Engineer: The target is a four helix bundle protein from Reichenbachiella faecimaris.

Target sequence: MAMTTGFVTHENLEVWIEARNLISKIYRASKKFPKEEMYELTNQIRRGAISVPSNIAEGSGRNTTKDKLQFFYISRGSLFELKTQMFVALDFNFITEKGKNDLKSTLNFVKSF

Starting binder: MTIRELIEILLGATRLLKMFFEATKRGAEREGTPESRADVAILSAEIRRLDALEAELERMEAS

The two are predicted to dock like this:
Amino acid sequence: MAMTTGFVTHENLEVWIEARNLISKIYRASKKFPKEEMYELTNQIRRGAISVPSNIAEGSGRNTTKDKLQFFYISRGSLFELKTQMFVALDFNFITEKGKNDLKSTLNFVKSF
Amino acid sequence: MTIRELIEILLGATRLLKMFFEATKRGAEREGTPESRADVAILSAEIRRLDALEAELERMEAS
């Protein structure tokens, strides 16, 4: 049965609400991106970050497992892309930001991927 | 945006995707068909991968 008005189950509603909450958080955080200095990376991170919860919200509205899986794989792809872009951003920040010695172990861990 | 904010967003996205996979897995378990049982196996494997990513991100957040 097609979902014409919203979520079918309590679980689907919770997923949708949490997806909306994450989108809001990303939108507020992305306003802090430097406009000119990492413009292409900033745009890619914003698009990828919003894509994860957006596709999850779309999938949560589907009725069959097969249809939901389509959106899972899109969302999963976006999540791993975002992870990669985050590591790129860490590299830039580590190189350009003095005094971040606490990030040494994190940066080494990130590079081992 | 700060590095901490990026880690928090990625952790939130990972947890949200886990919620989605877990809810879908429970739905597939309720269906009980051979096709849905195969889907359960796929979803279980994906949840395990997301568990590993979540643990990794939590370590990064703690450091």
């Amino acid at each position: 049965m097609a979902m014409t008005t919203g979520f079918v189950t309590h679980e689907n509603l919770e997923v949708w609400i949490e997806a909306r909450n994450l989108i809001s958080k990303i939108y507020r955080a992305s306003k802090k991106f430097p406009k000119e200095e990492m413009y292409e990376l900033t745009n890619q991170i914003r698009r990828g970050a919003i894509s994860v919860p957006s596709n999850i919200a779309e999938g949560s509205g589907r009725n069959t497992t097969k249809d939901k899986l389509q959106f899972f794989y899109i969302s999963r792809g976006s999540l791993f892309e975002l992870k990669t872009q985050m590591f790129v951003a860490l590299d830039f920040n580590f190189i350009t930001e003095k005094g971040k010695n606490d990030l040494k172990s994190t940066l080494n861990f990130v590079k081992s991927f | 945006m700060t590095i901490r904010e990026l880690i928090e967003i990625l952790l939130g996205a990972t947890r949200l995707l886990k919620m989605f996979f877990e809810a879908t897995k429970r739905g597939a378990e309720r269906e009980g068909t051979p096709e849905s049982r195969a889907d359960v196996a796929i979803l279980s494997a994906e949840i395990r991968r997301l568990d590993a990513l979540e643990a990794e991100l939590e370590r990064m957040e703690a450091s």

Analyst: All structures and effects discussed here are computed predictions, unverified by measurement.

Engineer: Should I expect the binder swaps L10N, L17N and R30V to boost binding?

Analyst: No, expect a decline. In helix 1, L10 rests against target K83 and M86, and L17 against target I56, S75, R76 and L79, while R30 only grazes target E11. The mutant has no reliable placement. Polar asparagines probably suit these greasy patches poorly, though no swap is isolated.

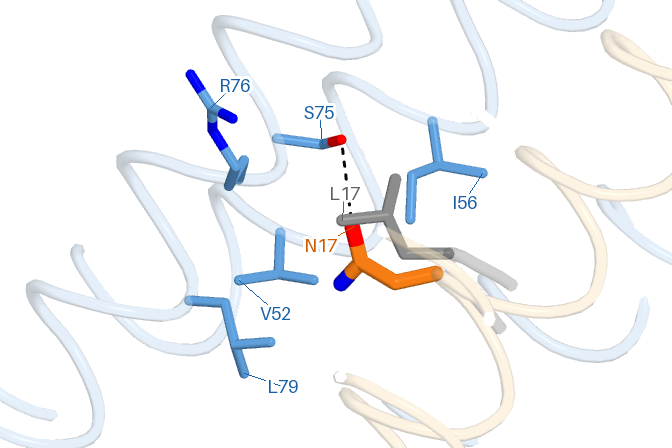
L17N, with the old side chain gray, the new one orange, and target residues including I56, S75 and L79 blue. Only one of the repeated predictions is pictured each time, with dashes for its possible hydrogen bonds; the text follows the consensus of the predictions, so the two can differ.

Engineer: Can A13K be regarded as beneficial for engaging the target?

Analyst: No, it is predicted to be highly detrimental. A13, midway along helix 1, sits against target L22. With lysine no convincing complex emerges, suggesting that a long, charged side chain does not fit.

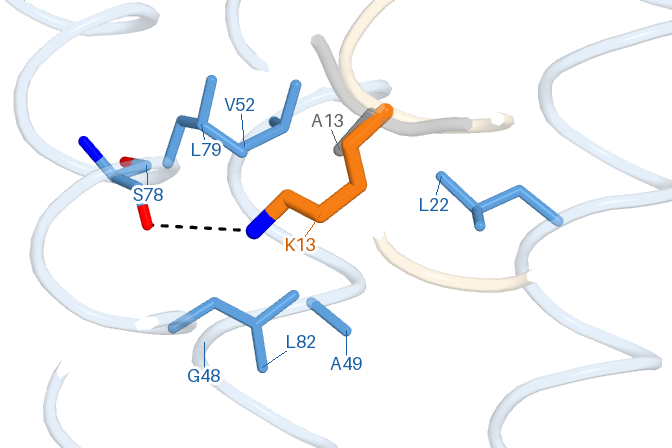
A13K among target L22, A49, V52 and L82.

Engineer: Quick question: do L10V, L17I and M60V make it bind better?

Analyst: Yes, predicted binding goes up, and this becomes the parent sequence. V10 keeps target M86 and trades K83 for L82. I17 drops target R76 but adds V52 and F72, and position 60, in helix 2, moves from target F109 to F87. Binder I3, L6 and L57 also gain contacts. The three swaps together seem to improve the hydrophobic fit.

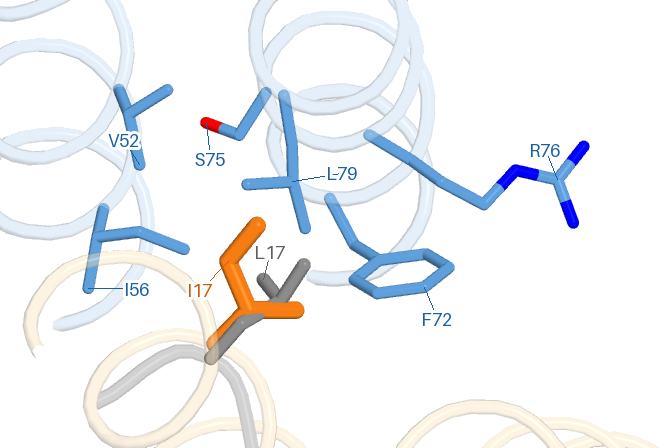
L17I with target V52, I56, F72 and L79.

Engineer: Describe the change in predicted affinity from L6F, E8V and I9E.

Analyst: It falls sharply. In helix 1, L6 touches target I45 and M86, E8 forms a salt bridge with target K25, and I9 meets target I26. The mutant cannot be placed with confidence. Burying a charge, losing the bridge or adding bulk could each contribute.

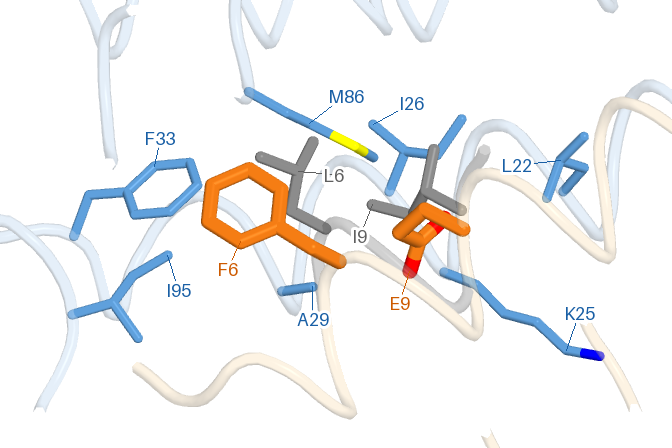
L6F and I9E near target K25, I26, F33 and M86.

Engineer: In your opinion, does L53I push affinity up or down?

Analyst: Up, by prediction, so it joins the parent sequence. This helix 2 residue shifts from target L79 and K83 to F80, while binder T14 picks up L79 and binder V10 picks up K83. Isoleucine's earlier branching may let both helices settle more snugly.

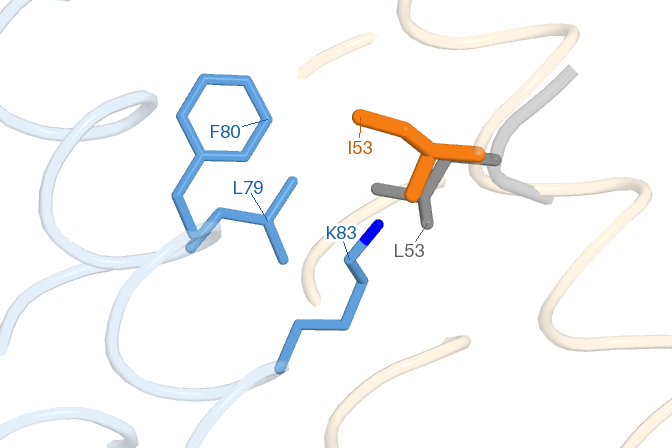
L53I beside target L79, F80 and K83.

Engineer: If R49E were the only difference from the parent sequence, would binding remain the same?

Analyst: Yes, it is expected to stay about level, so R49 stays. The swap turns a like-charge encounter between helix 2 and target R76 into a salt bridge. That sounds favorable, and the contacts don't explain the lack of gain.

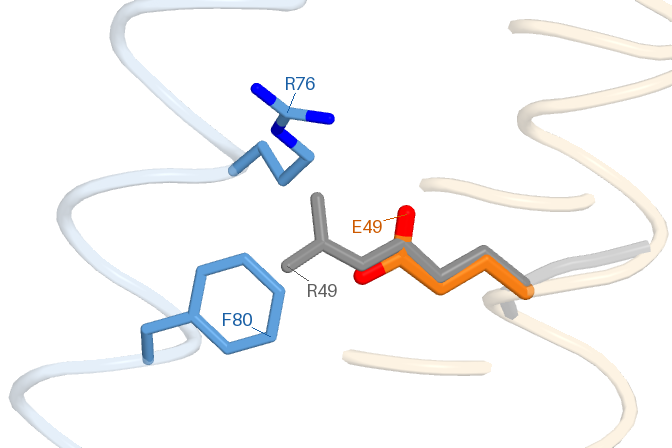
R49E with target R76 and F80.

Engineer: Should I expect a boost from A13S, M19H and K25R?

Analyst: No, expect little change, and none of these helix 1 swaps is kept. Serine touches target V52 as alanine does, apparently being small enough to fit. H19 replaces methionine's packing against target E14, V15 and E18 with a hydrogen bond to E18. Binder position 25 has no lasting contact either way.

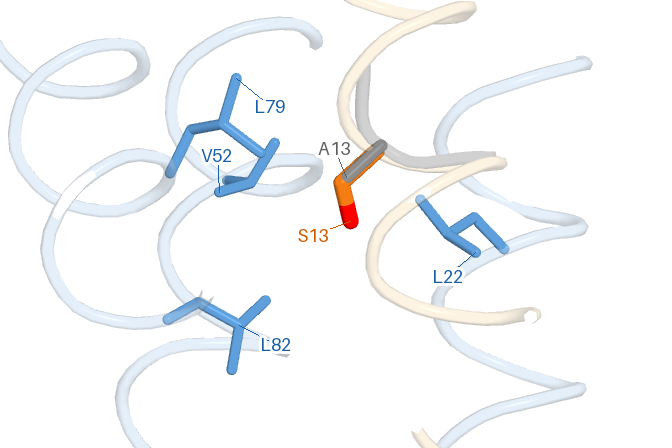
A13S among target L22, V52, L79 and L82.

Engineer: Can R49S be considered beneficial?

Analyst: No, it is predicted to be inconsequential and is left out. Serine removes the positive charge near target R76 and makes no stable contact. Together with R49E, this suggests that charge here matters little.

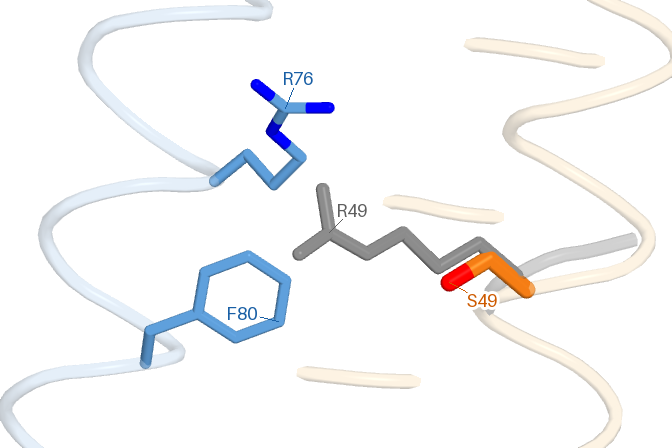
R49S near target R76 and F80.

Engineer: Does T24W make the binder hold the target better?

Analyst: No, modelled binding is worse. T24, in helix 1, lies against target T65, K68 and F72. Tryptophan keeps the first two but exchanges F72 for L69, and may be too bulky to sit comfortably.

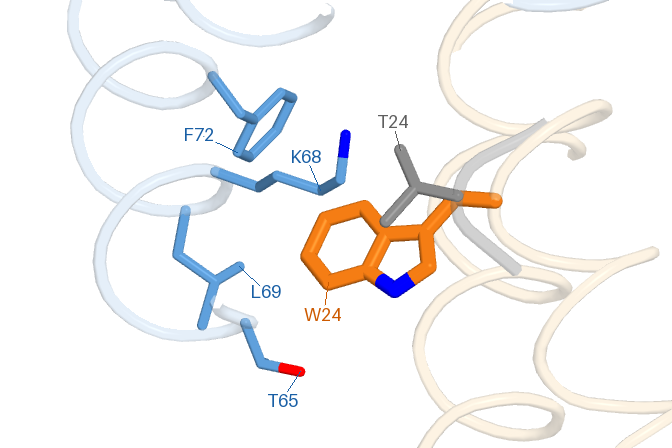
T24W with target T65, K68, L69 and F72.

Engineer: Describe what F20W, E46A and L50M do to predicted affinity.

Analyst: It falls steeply. In helix 1, W20 retains phenylalanine's contacts with target V15, I56, G59, S60, K68 and F72, and adds F71. In helix 2, M50 leans on target L79, which leucine only brushes, while A46 loses the salt bridge to target R76. The lost bridge or crowding by tryptophan could be responsible.

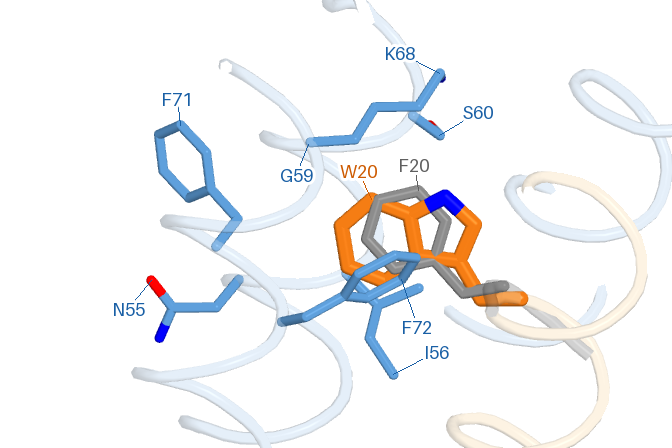
F20W among target I56, G59, F71 and F72.

Engineer: Which way do you think F21W pushes affinity?

Analyst: Down, in the prediction. Either ring reaches from helix 1 to target F72, but with tryptophan, binder F20 and T24 lose F72 while binder E46 gains it. The larger ring probably disturbs the packing around it.

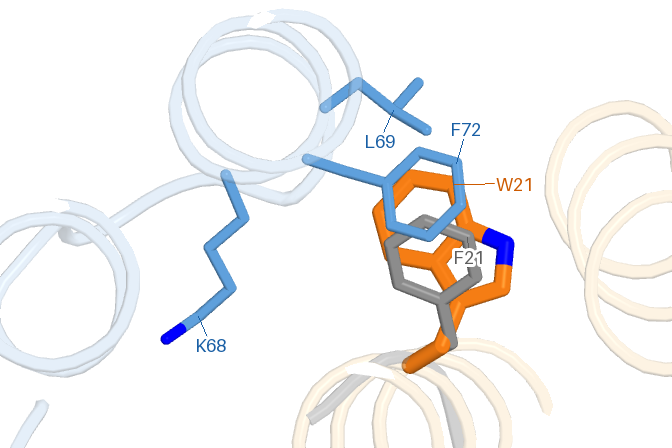
F21W beside target K68, L69 and F72.

Engineer: With E46A as the only difference, would binding remain the same?

Analyst: No, a large decrease is predicted. Alanine touches target F72 but gives up both the packing and the salt bridge with target R76. Binder V10, F20 and T24 also lose contacts, though binder D39 gains one. This swap alone could account for the drop in the earlier mutant containing it.

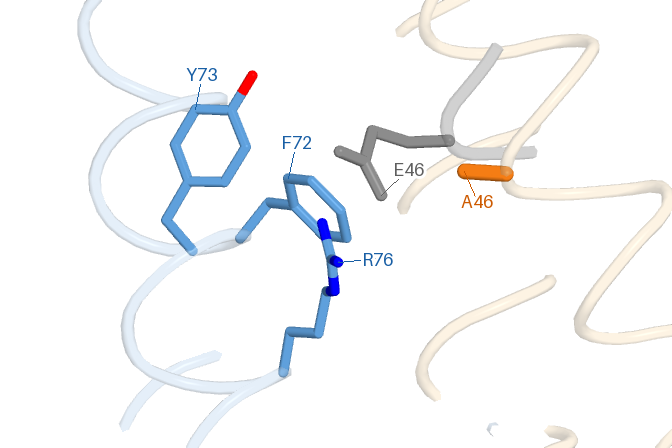
E46A with target F72, Y73 and R76.

Engineer: Should I expect L6Y to strengthen binding?

Analyst: No, expect no real change, so L6 stays. Tyrosine keeps target I45 and M86, adds Q85 and hydrogen-bonds to the backbone of target L82. There seems to be room for a ring, which hints that E8V or I9E matters more than L6F in their shared mutant.

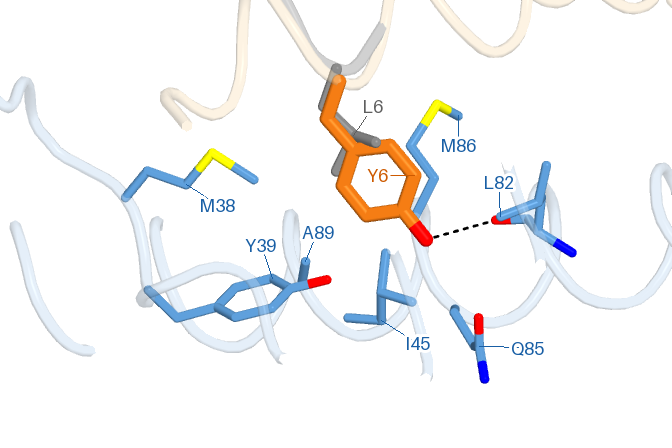
L6Y among target I45, L82, Q85 and M86.

Engineer: Can I3Q, E5Q and I42W be regarded as beneficial?

Analyst: No, together they are predicted to be detrimental. In helix 1, Q3 keeps target L90, loses A89 and hydrogen-bonds to N93, while Q5 touches target A29 but forfeits the salt bridge to K32. In helix 2, I42 hardly reaches target Y73, whereas W42 covers L69, F72 and Y73. The losses may outweigh the new contacts, but the swaps can't be judged separately.

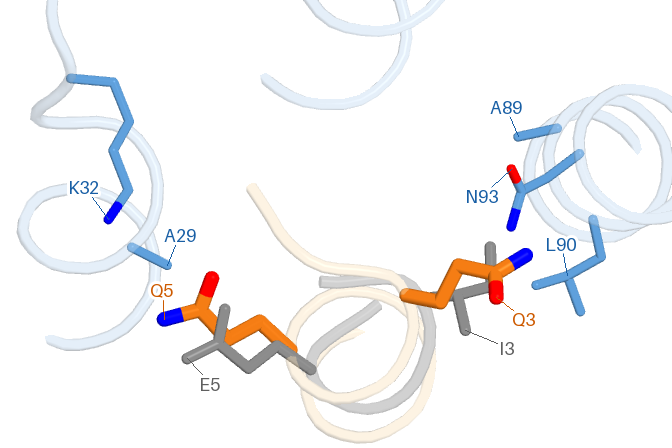
I3Q and E5Q near target A29, K32, L90 and N93.

Engineer: Quick question: does R26H improve binding?

Analyst: No, computed binding stays about the same, and R26 remains. Histidine replaces this helix 1 residue's salt bridge to target E11 with a hydrogen bond and packing there, which may be a fair exchange.

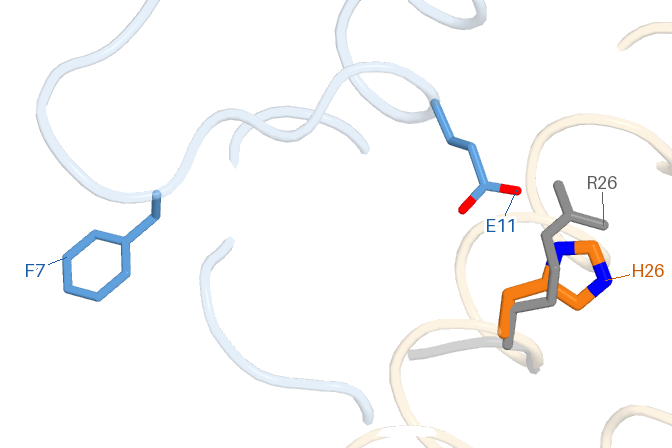
R26H with target F7 and E11.

Engineer: Describe the change in predicted affinity from E46S.

Analyst: It falls a long way. Like alanine, serine touches target F72 and loses R76, and several helix 1 contacts slip. Polarity alone appears insufficient, so glutamate's reach and charge are probably what count.

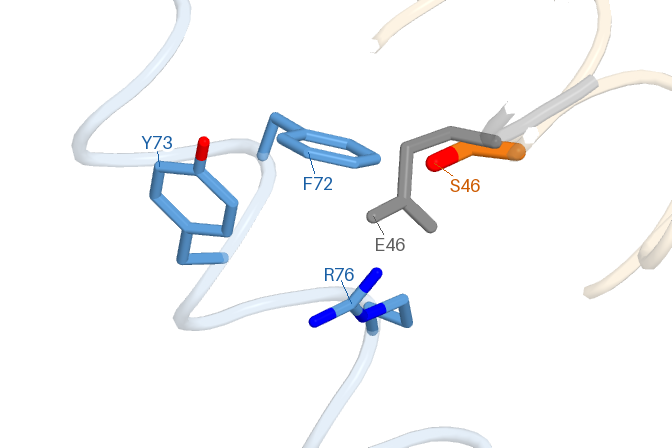
E46S beside target F72, Y73 and R76.

Engineer: In your view, does F21L push affinity up or down?

Analyst: Up, as modelled, and it enters the parent sequence. Leucine still touches target F72, which binder I17 and E46 now meet as well. Binder T24 loses F72, and binder T14 loses target L79. Given the tryptophan result, a smaller hydrophobic side chain may leave its neighbors more room to pack.

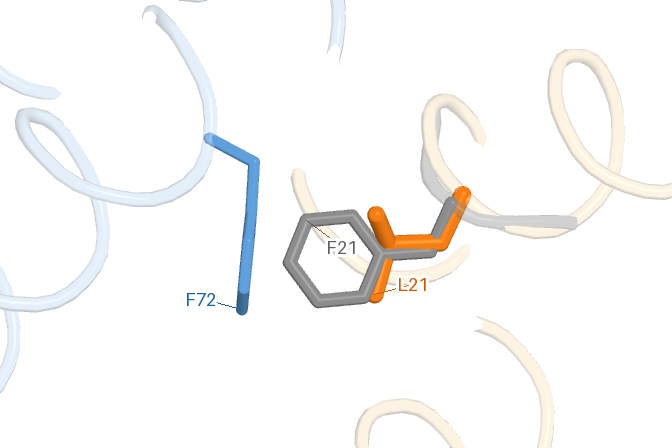
F21L with target F72.

Engineer: Which design comes out best overall?

Analyst: The one carrying L10V, L17I, F21L, L53I and M60V. It has a confidently modelled interface and is predicted to bind far better than the start.

Final binder: MTIRELIEIVLGATRLIKMFLEATKRGAEREGTPESRADVAILSAEIRRLDAIEAELERVEAS

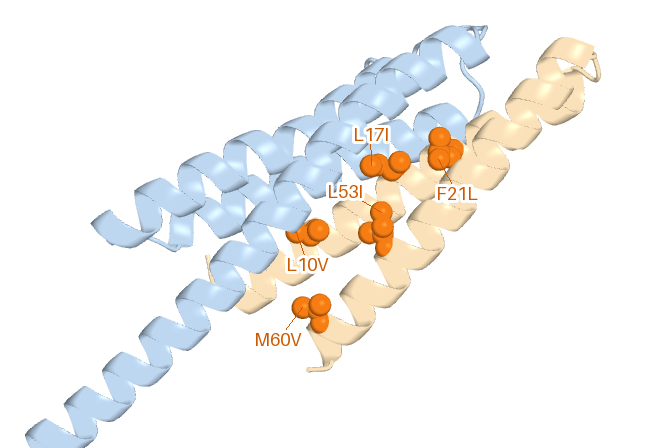
The final complex, with the target pale blue, the binder pale orange, and side chains that differ from the start as orange spheres.

Engineer: What does this target want from a binder?

Analyst: The predictions favor a closely fitted hydrophobic face on helix 1: V10 against target L82 and M86, a small residue at 13, I17 against target V52, I56 and L79, F20 over target G59, and leucine rather than a ring at 21. On helix 2 they favor I53 against target F80 and, most clearly, glutamate at 46 paired with target R76. Binder V10, I17 and V60 are supported only as a group.

Binder positions 6, 26 and 49 tolerate some variation. The predictions argue against lysine at 13, tryptophan at 21 or 24, and shortening E46. Less certainly, since those swaps come in groups, they disfavor polar residues at 3, 9, 10 and 17, and losing the salt bridges to target K25 and K32.